# Reshaping a helical minibinder against an MmcQ/YjbR family protein

How can a small helical protein cover exposed aromatic rings while also satisfying the charged and polar groups around them? That is the problem posed by this site on a bacterial MmcQ/YjbR family DNA-binding protein. Every structure here is a model, and each gain, loss or tie is a computational estimate rather than a measurement.

Target: MPAPRRPATRQPTASMTELHRRKAHLAKICEAYPETVAHSPWENEHLSLEVARKRFGYYLYQHFGDDGRSGAVLKAVPLMQEMLVETDPDRFWVPAFVGRHGWIGIRFDLEEPNWDEIADFVRDAWILTAPKKLRRALESGGTRS

Starting binder, 63 residues: MTEEEKKKLKKKLEKRIEYGKIMVLPPLMDYIESGGKYSKKDRKDLKENVEELMEIIKEYFEL

In silico complex, binder last:
């Protein structure tokens, strides 16, 4: 007996100002990592999240259907996507293209994100993507004088 | 397929192509610029995304 697969998709509730702050907060989390940038090569409101020139995420502004939804799309550890979408389909979705490879979409256009949770997702995405040398440097603390 | 259904499908495919402009084409250009220095998994994932985008574009042109 299949459950109804027509969940009520929550409409965006965040203001433009809130969305811009959340985008900036995500960028700040990303840019705390070595050789990591959050930038818009398209010169628009979207972000590409990259470590050593390899993409591990995006911020997509008003880009999911015509309803103006906004959120983060991040590389995720195995099985995480299915679990998140099953347990909280209002906040999590399977993004286009990269979703078939286990990436997760996280809505930023609802309530304020749990930033500790977002930081954990970013950390996982970064670890999955970063060159070994950068991962080792980060794990060892990279002590300099 | 009715004209209304065709219009709706066209809009859906247009949106998917816009996603591809962001998620598929830039990584493809990065791959080219790197001289193909991606892991085997990353190459495979990119190839699959490119193939999906190509199929969407082909479908759009049939409408």
């Amino acid at each position: 007996m299949p459950a109804p697969r027509r969940p009520a998709t929550r409409q965006p509730t965040a203001s433009m100002t809130e969305l811009h702050r959340r985008k900036a907060h995500l960028a700040k989390i990303c840019e705390a990592y070595p050789e990591t940038v959050a930038h818009s090569p398209w010169e628009n409101e979207h972000l590409s999240l990259e470590v050593a020139r390899k993409r591990f995420g995006y911020y997509l502004y008003q880009h999911f259907g015509d309803d103006g939804r906004s959120g983060a799309v991040l590389k995720a550890v195995p099985l995480m996507q299915e679990m998140l979408v099953e347990t909280d389909p209002d906040r999590f979705w399977v993004p286009a293209f990269v979703g078939r490879h286990g990436w997760i979409g996280i809505r930023f256009d609802l309530e304020e994100p749990n930033w500790d949770e977002i930081a954990d997702f970013v950390r996982d995405a970064w670890i999955l993507t970063a060159p070994k040398k950068l991962r080792r440097a980060l794990e060892s603390g990279g002590t300099r004088s | 397929m009715t004209e209304e259904e065709k219009k709706k499908l066209k809009k859906k495919l247009e949106k998917r192509i816009e996603y591809g402009k962001i998620m598929v084409l830039p990584p493809l250009m990065d791959y080219i610029e790197s001289g193909g220095k991606y892991s085997k998994k990353d190459r495979k994932d990119l190839k699959e995304n490119v193939e999906e985008l190509m199929e969407i574009i082909k479908e759009y042109f049939e409408l």

At the outset, binder helix 1 lays Y19, I22, M23 and V24 on a largely aromatic surface that includes target W42, Y58 and F97. Helix 2 also meets target F97, along with neighboring R100 and H101. Each variant is compared with the parent sequence, the best design up to that point. Replacements are always in the binder, and target residues are labeled as such.

## E18M/E48V

E18, in helix 1, has no steady contact, while E48, in helix 2, rests on target H101. The variant is far inferior by the score. No reliable binding pose emerges, and the two lost carboxylates cannot be judged separately.

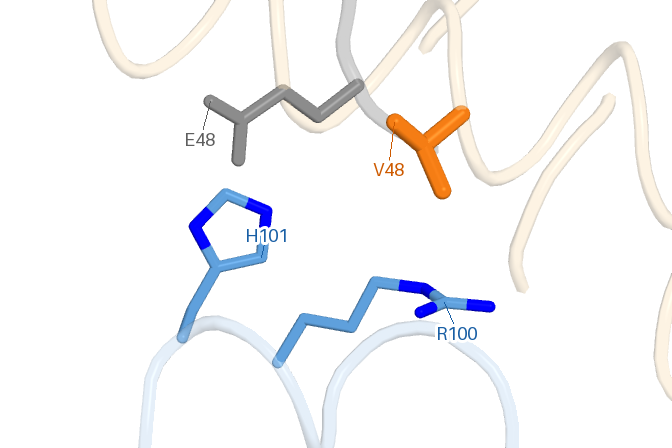
E48V beside target R100 and H101, with the old side chain gray, the new one orange and target residues blue. These views use one predicted model apiece and draw its polar contacts as dashes; some don't hold up in repeat predictions, and the text doesn't count them.

## R16F/E48N

R16, in helix 1, only grazes target A96 and F97, and E48 lies against target H101. By the score, this pair is much inferior. The model again cannot place the binder confidently. Both variants so far remove E48, making it a suspect.

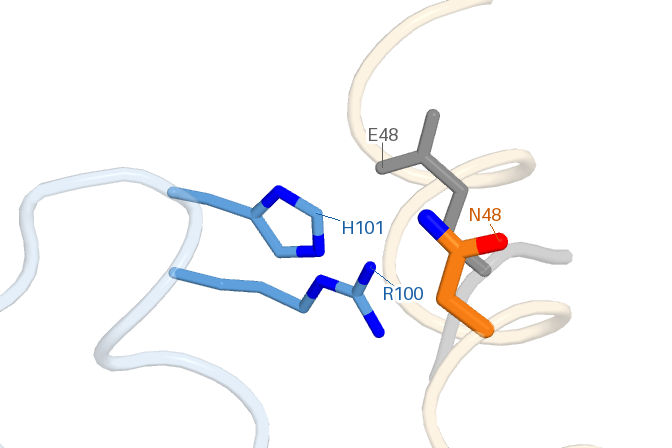
E48N, overlaid on the parent pose, with target R100 and H101.

## K15R/E52D

K15, in helix 1, touches target G65. E52, in helix 2, sits on target F97 and forms a salt bridge with target R100. The result is superior by the score and becomes the parent sequence.

R15 adds a hydrogen bond to the target G65 backbone. The shorter D52 keeps the salt bridge and now also packs against target R100, while binder N49 gains a hydrogen bond to the target F97 backbone. Either replacement may refine the fit without changing charge.

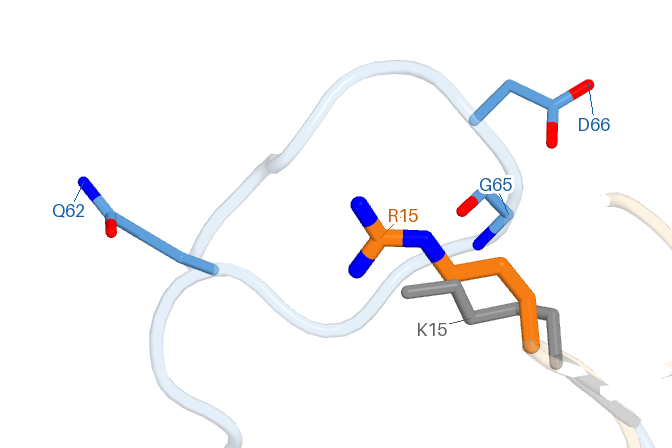
K15R with target Q62, G65 and D66.

## I22D/P26D

In helix 1, I22 nestles among target W42, H46, Y58 and L60, and P26 brushes target W42 and R55. The score rates the variant far inferior. Both aspartates hydrogen-bond to target W42, but position 22 loses most of its packing and binder M23 leaves target V73. The new bonds probably cannot repay the cost of putting charge on a hydrophobic patch.

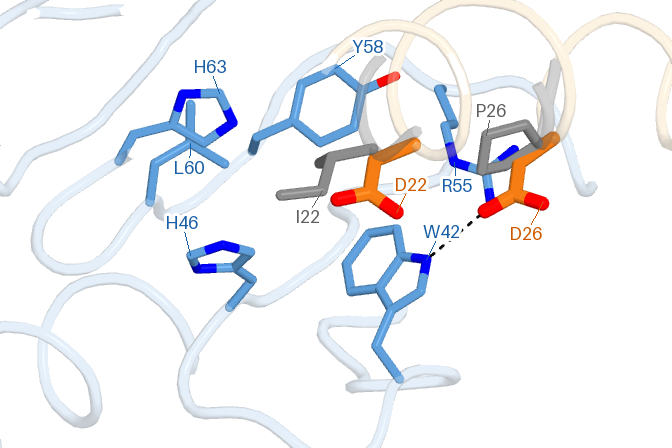
I22D/P26D with target W42, H46, R55, Y58, L60 and H63.

## E48I

In the current parent, E48 pairs with target R100 as well as touching target H101. Replacing it alone gives a far inferior score, with no dependable pose. Isoleucine cannot form a salt bridge, and the missing carboxylate may also explain the earlier E48 variants.

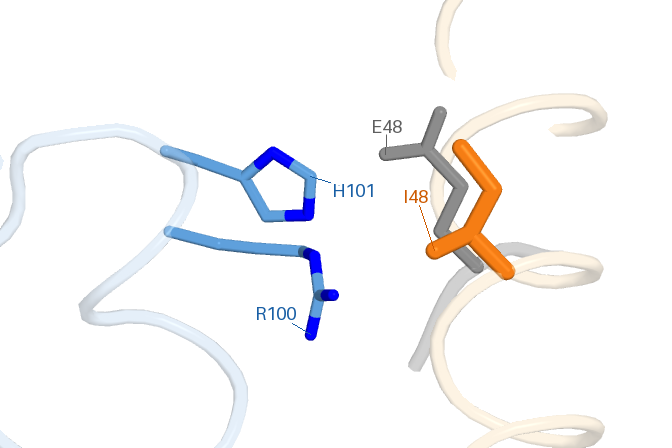
E48I with target R100 and H101.

## K21V/I22L

K21, in helix 1, skims target W42, beside the cluster that holds I22. This variant is inferior by the score. V21 makes no lasting contact, and L22 keeps target W42 and H46 but loses Y58 and L60. The binder's E48 salt bridge also disappears. Isoleucine's branching may fit better here, although K21V could contribute.

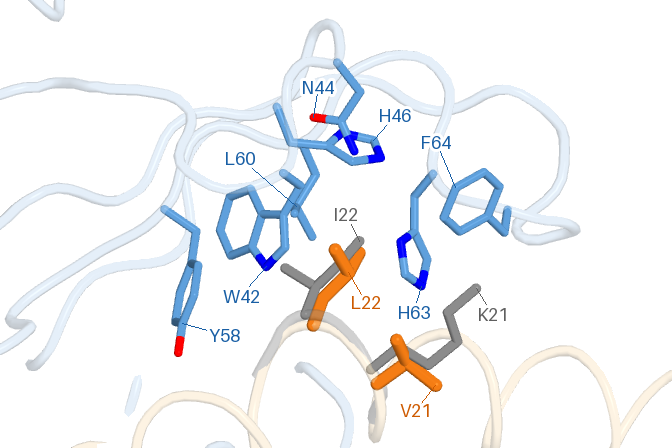
K21V/I22L with target W42, N44, H46, Y58, L60, H63 and F64.

## E18V/V24S

E18 now lightly touches target H63, and V24 packs on target F97. The score marks the pair as much inferior, and the binder finds no convincing placement. Serine offers the ring less nonpolar surface, but the change at position 18 could equally be responsible.

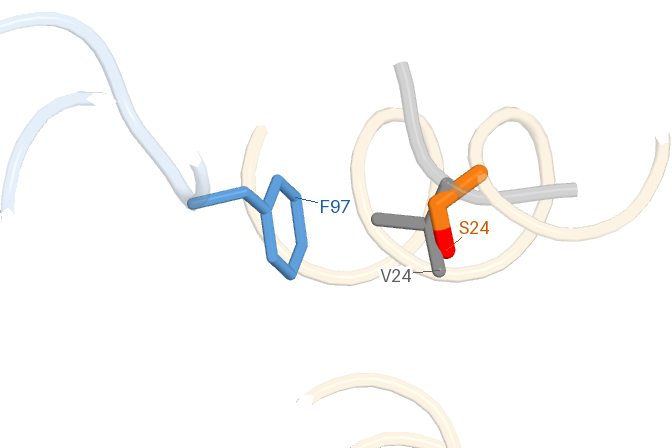
V24S, overlaid on the parent pose, with target F97.

## E18W

Here the glutamate that grazes target H63 becomes a large aromatic residue. The outcome is far inferior by the score. W18 reaches target W42 and H46, but the binder shifts. Despite some new polar contacts, binder Y19 loses target F64 and A96, and binder I22 loses target H46. The added packing seems to come at the expense of the existing fit.

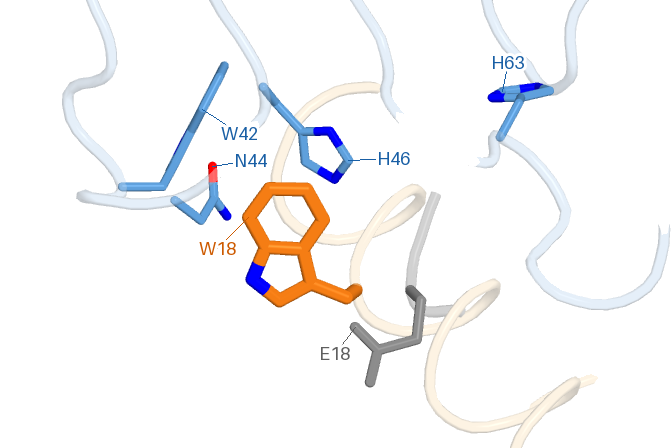
E18W with target W42, N44, H46 and H63.

## E48Q/L53M

E48 contacts target R100 and H101, while L53, further along helix 2, leans on target F97. By the score, the variant is greatly inferior. Both new side chains keep those neighbors, but the salt bridge is gone, as is binder N49's bond to the target backbone. Glutamine nearly matches glutamate in shape, which points to charge, though L53M is not tested alone.

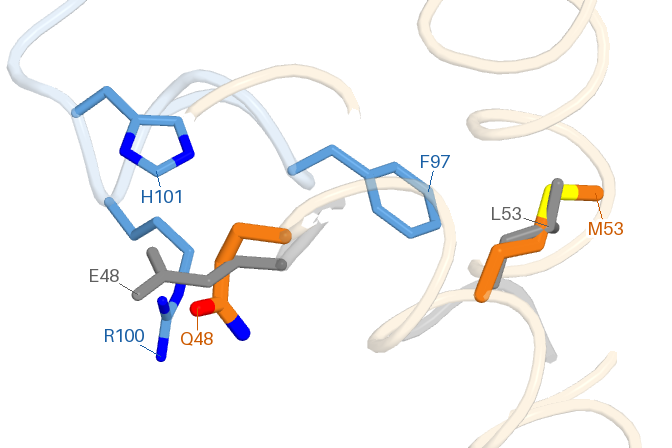
E48Q/L53M with target F97, R100 and H101.

## R15K/D45L

R15 hydrogen-bonds to the target G65 backbone. D45, in helix 2, packs on target H101 and bonds to it through the binder backbone. Together the replacements prove far inferior by the score. K15 makes only glancing contacts, L45 packs on target R100 and H101 without the hydrogen bond, and binder D30 loses its salt bridge to target R55. Polar anchoring appears to weaken in several places at once.

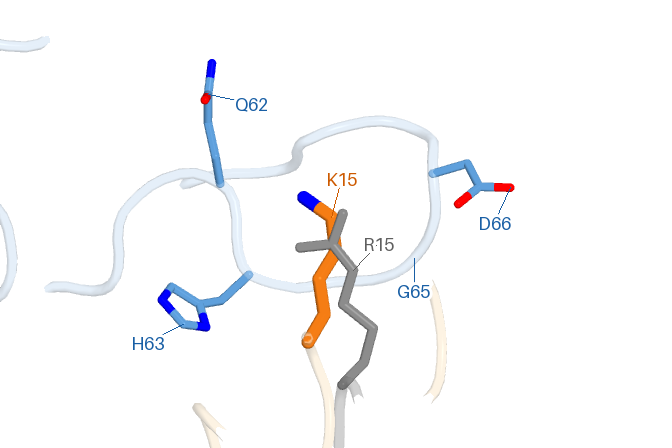
R15K with target Q62, H63, G65 and D66.

## E33A/N49Q

E33, in helix 1, has no consistent partner. N49, in helix 2, hydrogen-bonds to both target H101 and the target F97 backbone. The score finds this variant inferior. A33 remains out of contact, and Q49 touches both target residues but bonds to neither. One extra methylene probably carries the amide out of position.

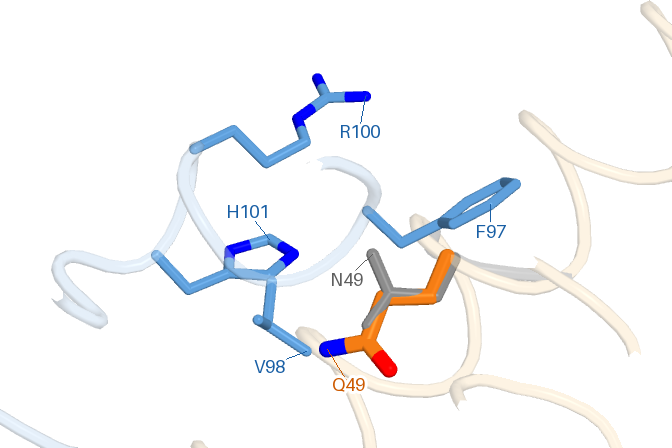
N49Q with target F97, V98, R100 and H101.

## E18V

Valine now replaces E18, at the edge of target H63, with no accompanying change. The variant scores as far inferior, so this replacement alone could account for the E18V/V24S result. V18 packs on target H63, and binder N49 loses its bond to the target backbone. The contacts do not explain so large a drop.

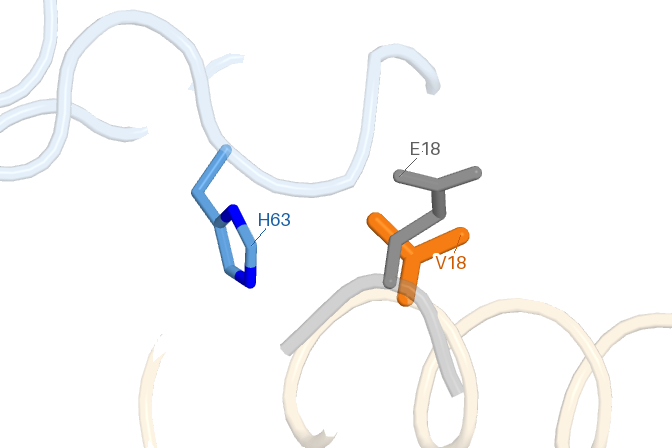
E18V with target H63.

## Y19S

Y19, in helix 1, spreads across target L60, H63, F64, A96 and F97. Trimming it to serine is superior by the score, and the variant becomes the parent sequence. S19 hydrogen-bonds to target H63 and still touches target F97. Tyrosine may have crowded the site, so a residue with many contacts is not necessarily a good fit.

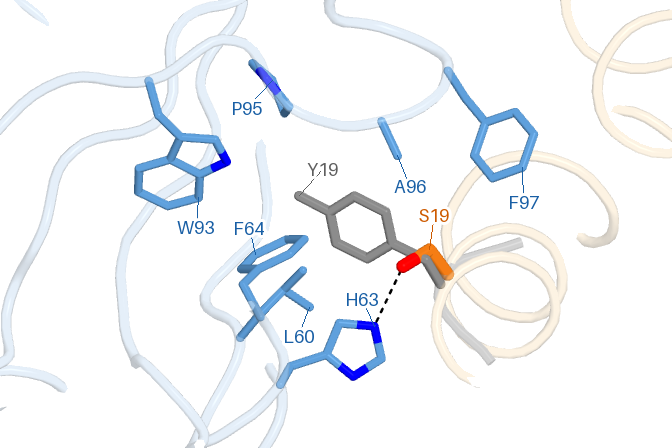
Y19S with target L60, H63, F64, W93, P95, A96 and F97.

## R15K/M23F

R15 now bonds to the target G65 backbone and pairs with target D66, while M23, in helix 1, touches target Y58 and A96. The score is about level, so the parent stays. F23 reaches target Y58, L60, V73 and the P95–V98 stretch, whereas K15 trades its polar bonds for contact with target F64. A gain and a loss may be canceling.

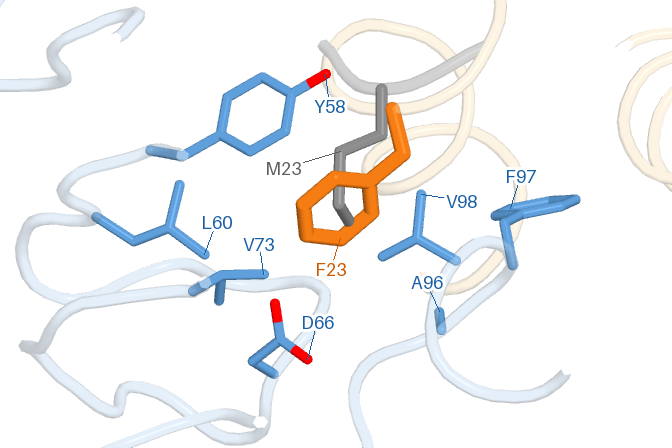
M23F with target Y58, L60, D66, V73, A96, F97 and V98.

## R15K/R16L

R15 engages target G65 and D66, and R16 scarcely reaches target F97. Replacing both is much inferior by the score and leaves the pose uncertain. Since the preceding variant tolerates R15K, suspicion falls on R16L or the combination, for reasons the contacts do not reveal.

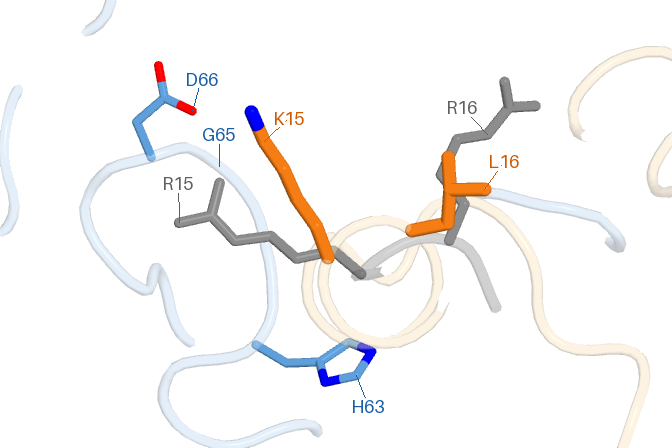
R15K/R16L, overlaid on the parent pose, with target H63, G65 and D66.

## K12E/M23F

K12, in helix 1, has no stable target contact, and M23 lies on target Y58 and A96. This pairing is superior by the score and is carried forward as the parent sequence. E12 stays clear of the target, while F23 adds target V73, F97 and V98 to methionine's contacts. The ring plausibly fills this hydrophobic hollow better, though the charge reversal at position 12 may also help.

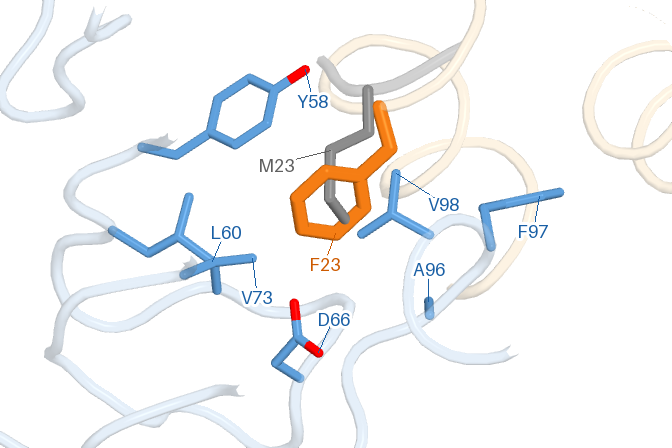
M23F with target Y58, L60, D66, V73, A96, F97 and V98.

## R15K/Y38W

R15 now touches target F64 and pairs with target D67. Y38, in the loop between the helices, grazes target K54. The variant is roughly equivalent by the score and is not kept. K15 retains only the packing, while W38 settles on target K54 and binder D42 forms a salt bridge with that lysine. One ion pair may substitute for another.

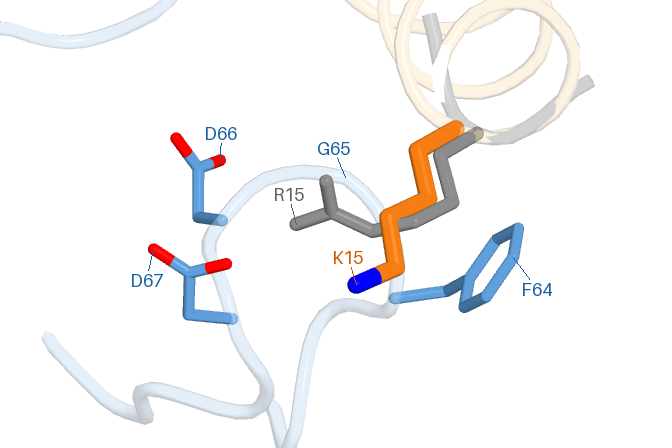
R15K with target F64, G65, D66 and D67.

## I56V

I56, in helix 2, touches target F97. Shortening it leaves the score essentially unchanged, and the parent stands. V56 no longer reaches the ring steadily, and binder N49 loses its bond to the target backbone, suggesting that neither contact is indispensable here.

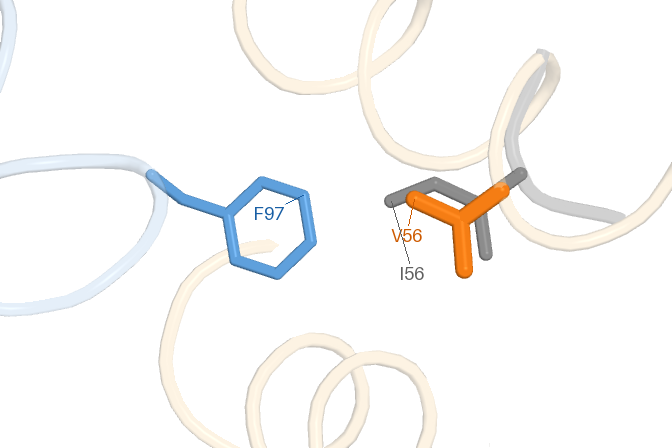
I56V with target F97.

## E18A

E18 rests on target F64 in this parent. With alanine, the design is far inferior by the score and has no trustworthy pose. Small, branched and bulky replacements have all fared poorly, so glutamate's charge or polarity may matter, although no salt bridge to the target shows why.

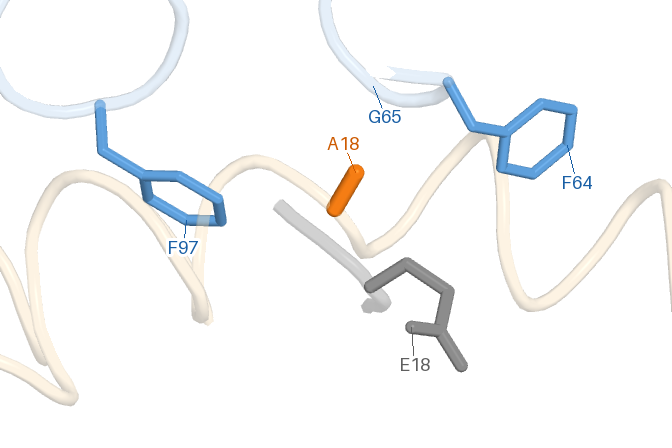
E18A, overlaid on the parent pose, with target F64, G65 and F97.

## What the target wants from a binder

The best design overall carries K12E/K15R/Y19S/M23F/E52D. It is far superior to the start by the score, and its interface is predicted with confidence.

Final binder: MTEEEKKKLKKELERRIESGKIFVLPPLMDYIESGGKYSKKDRKDLKENVEDLMEIIKEYFEL

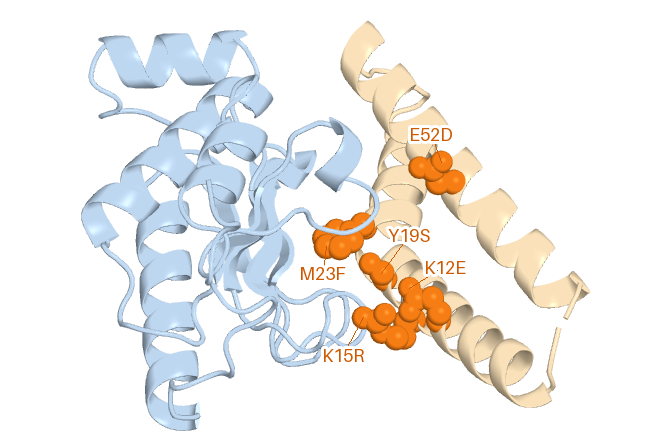
The final complex, with the target pale blue, the binder pale orange and side chains that differ from the start shown as orange spheres.

The predictions favor a closely fitted hydrophobic center on helix 1: isoleucine at 22 against target W42, H46 and Y58, phenylalanine at 23 reaching target V73 and V98, and a small serine at 19. Target F97 is the hub, enclosed by binder S19, F23, V24, N49, D52, L53 and I56.

Around that center, the models favor precisely placed polar groups. Binder E48 and D52 pair with target R100, and D45 and N49 hydrogen-bond to target H101. At the margins, binder R15, D30 and D42 pair with target D67, R55 and K75, respectively, with lysine sometimes tolerated at 15.

For predicted binding, the main thing to avoid is replacing the glutamate at 48 or at 18, however modest the latter's contacts look. Tyrosine's bulk at 19 is also disfavored, and paired replacements argue more tentatively against charge or altered branching at 22 and a longer amide at 49.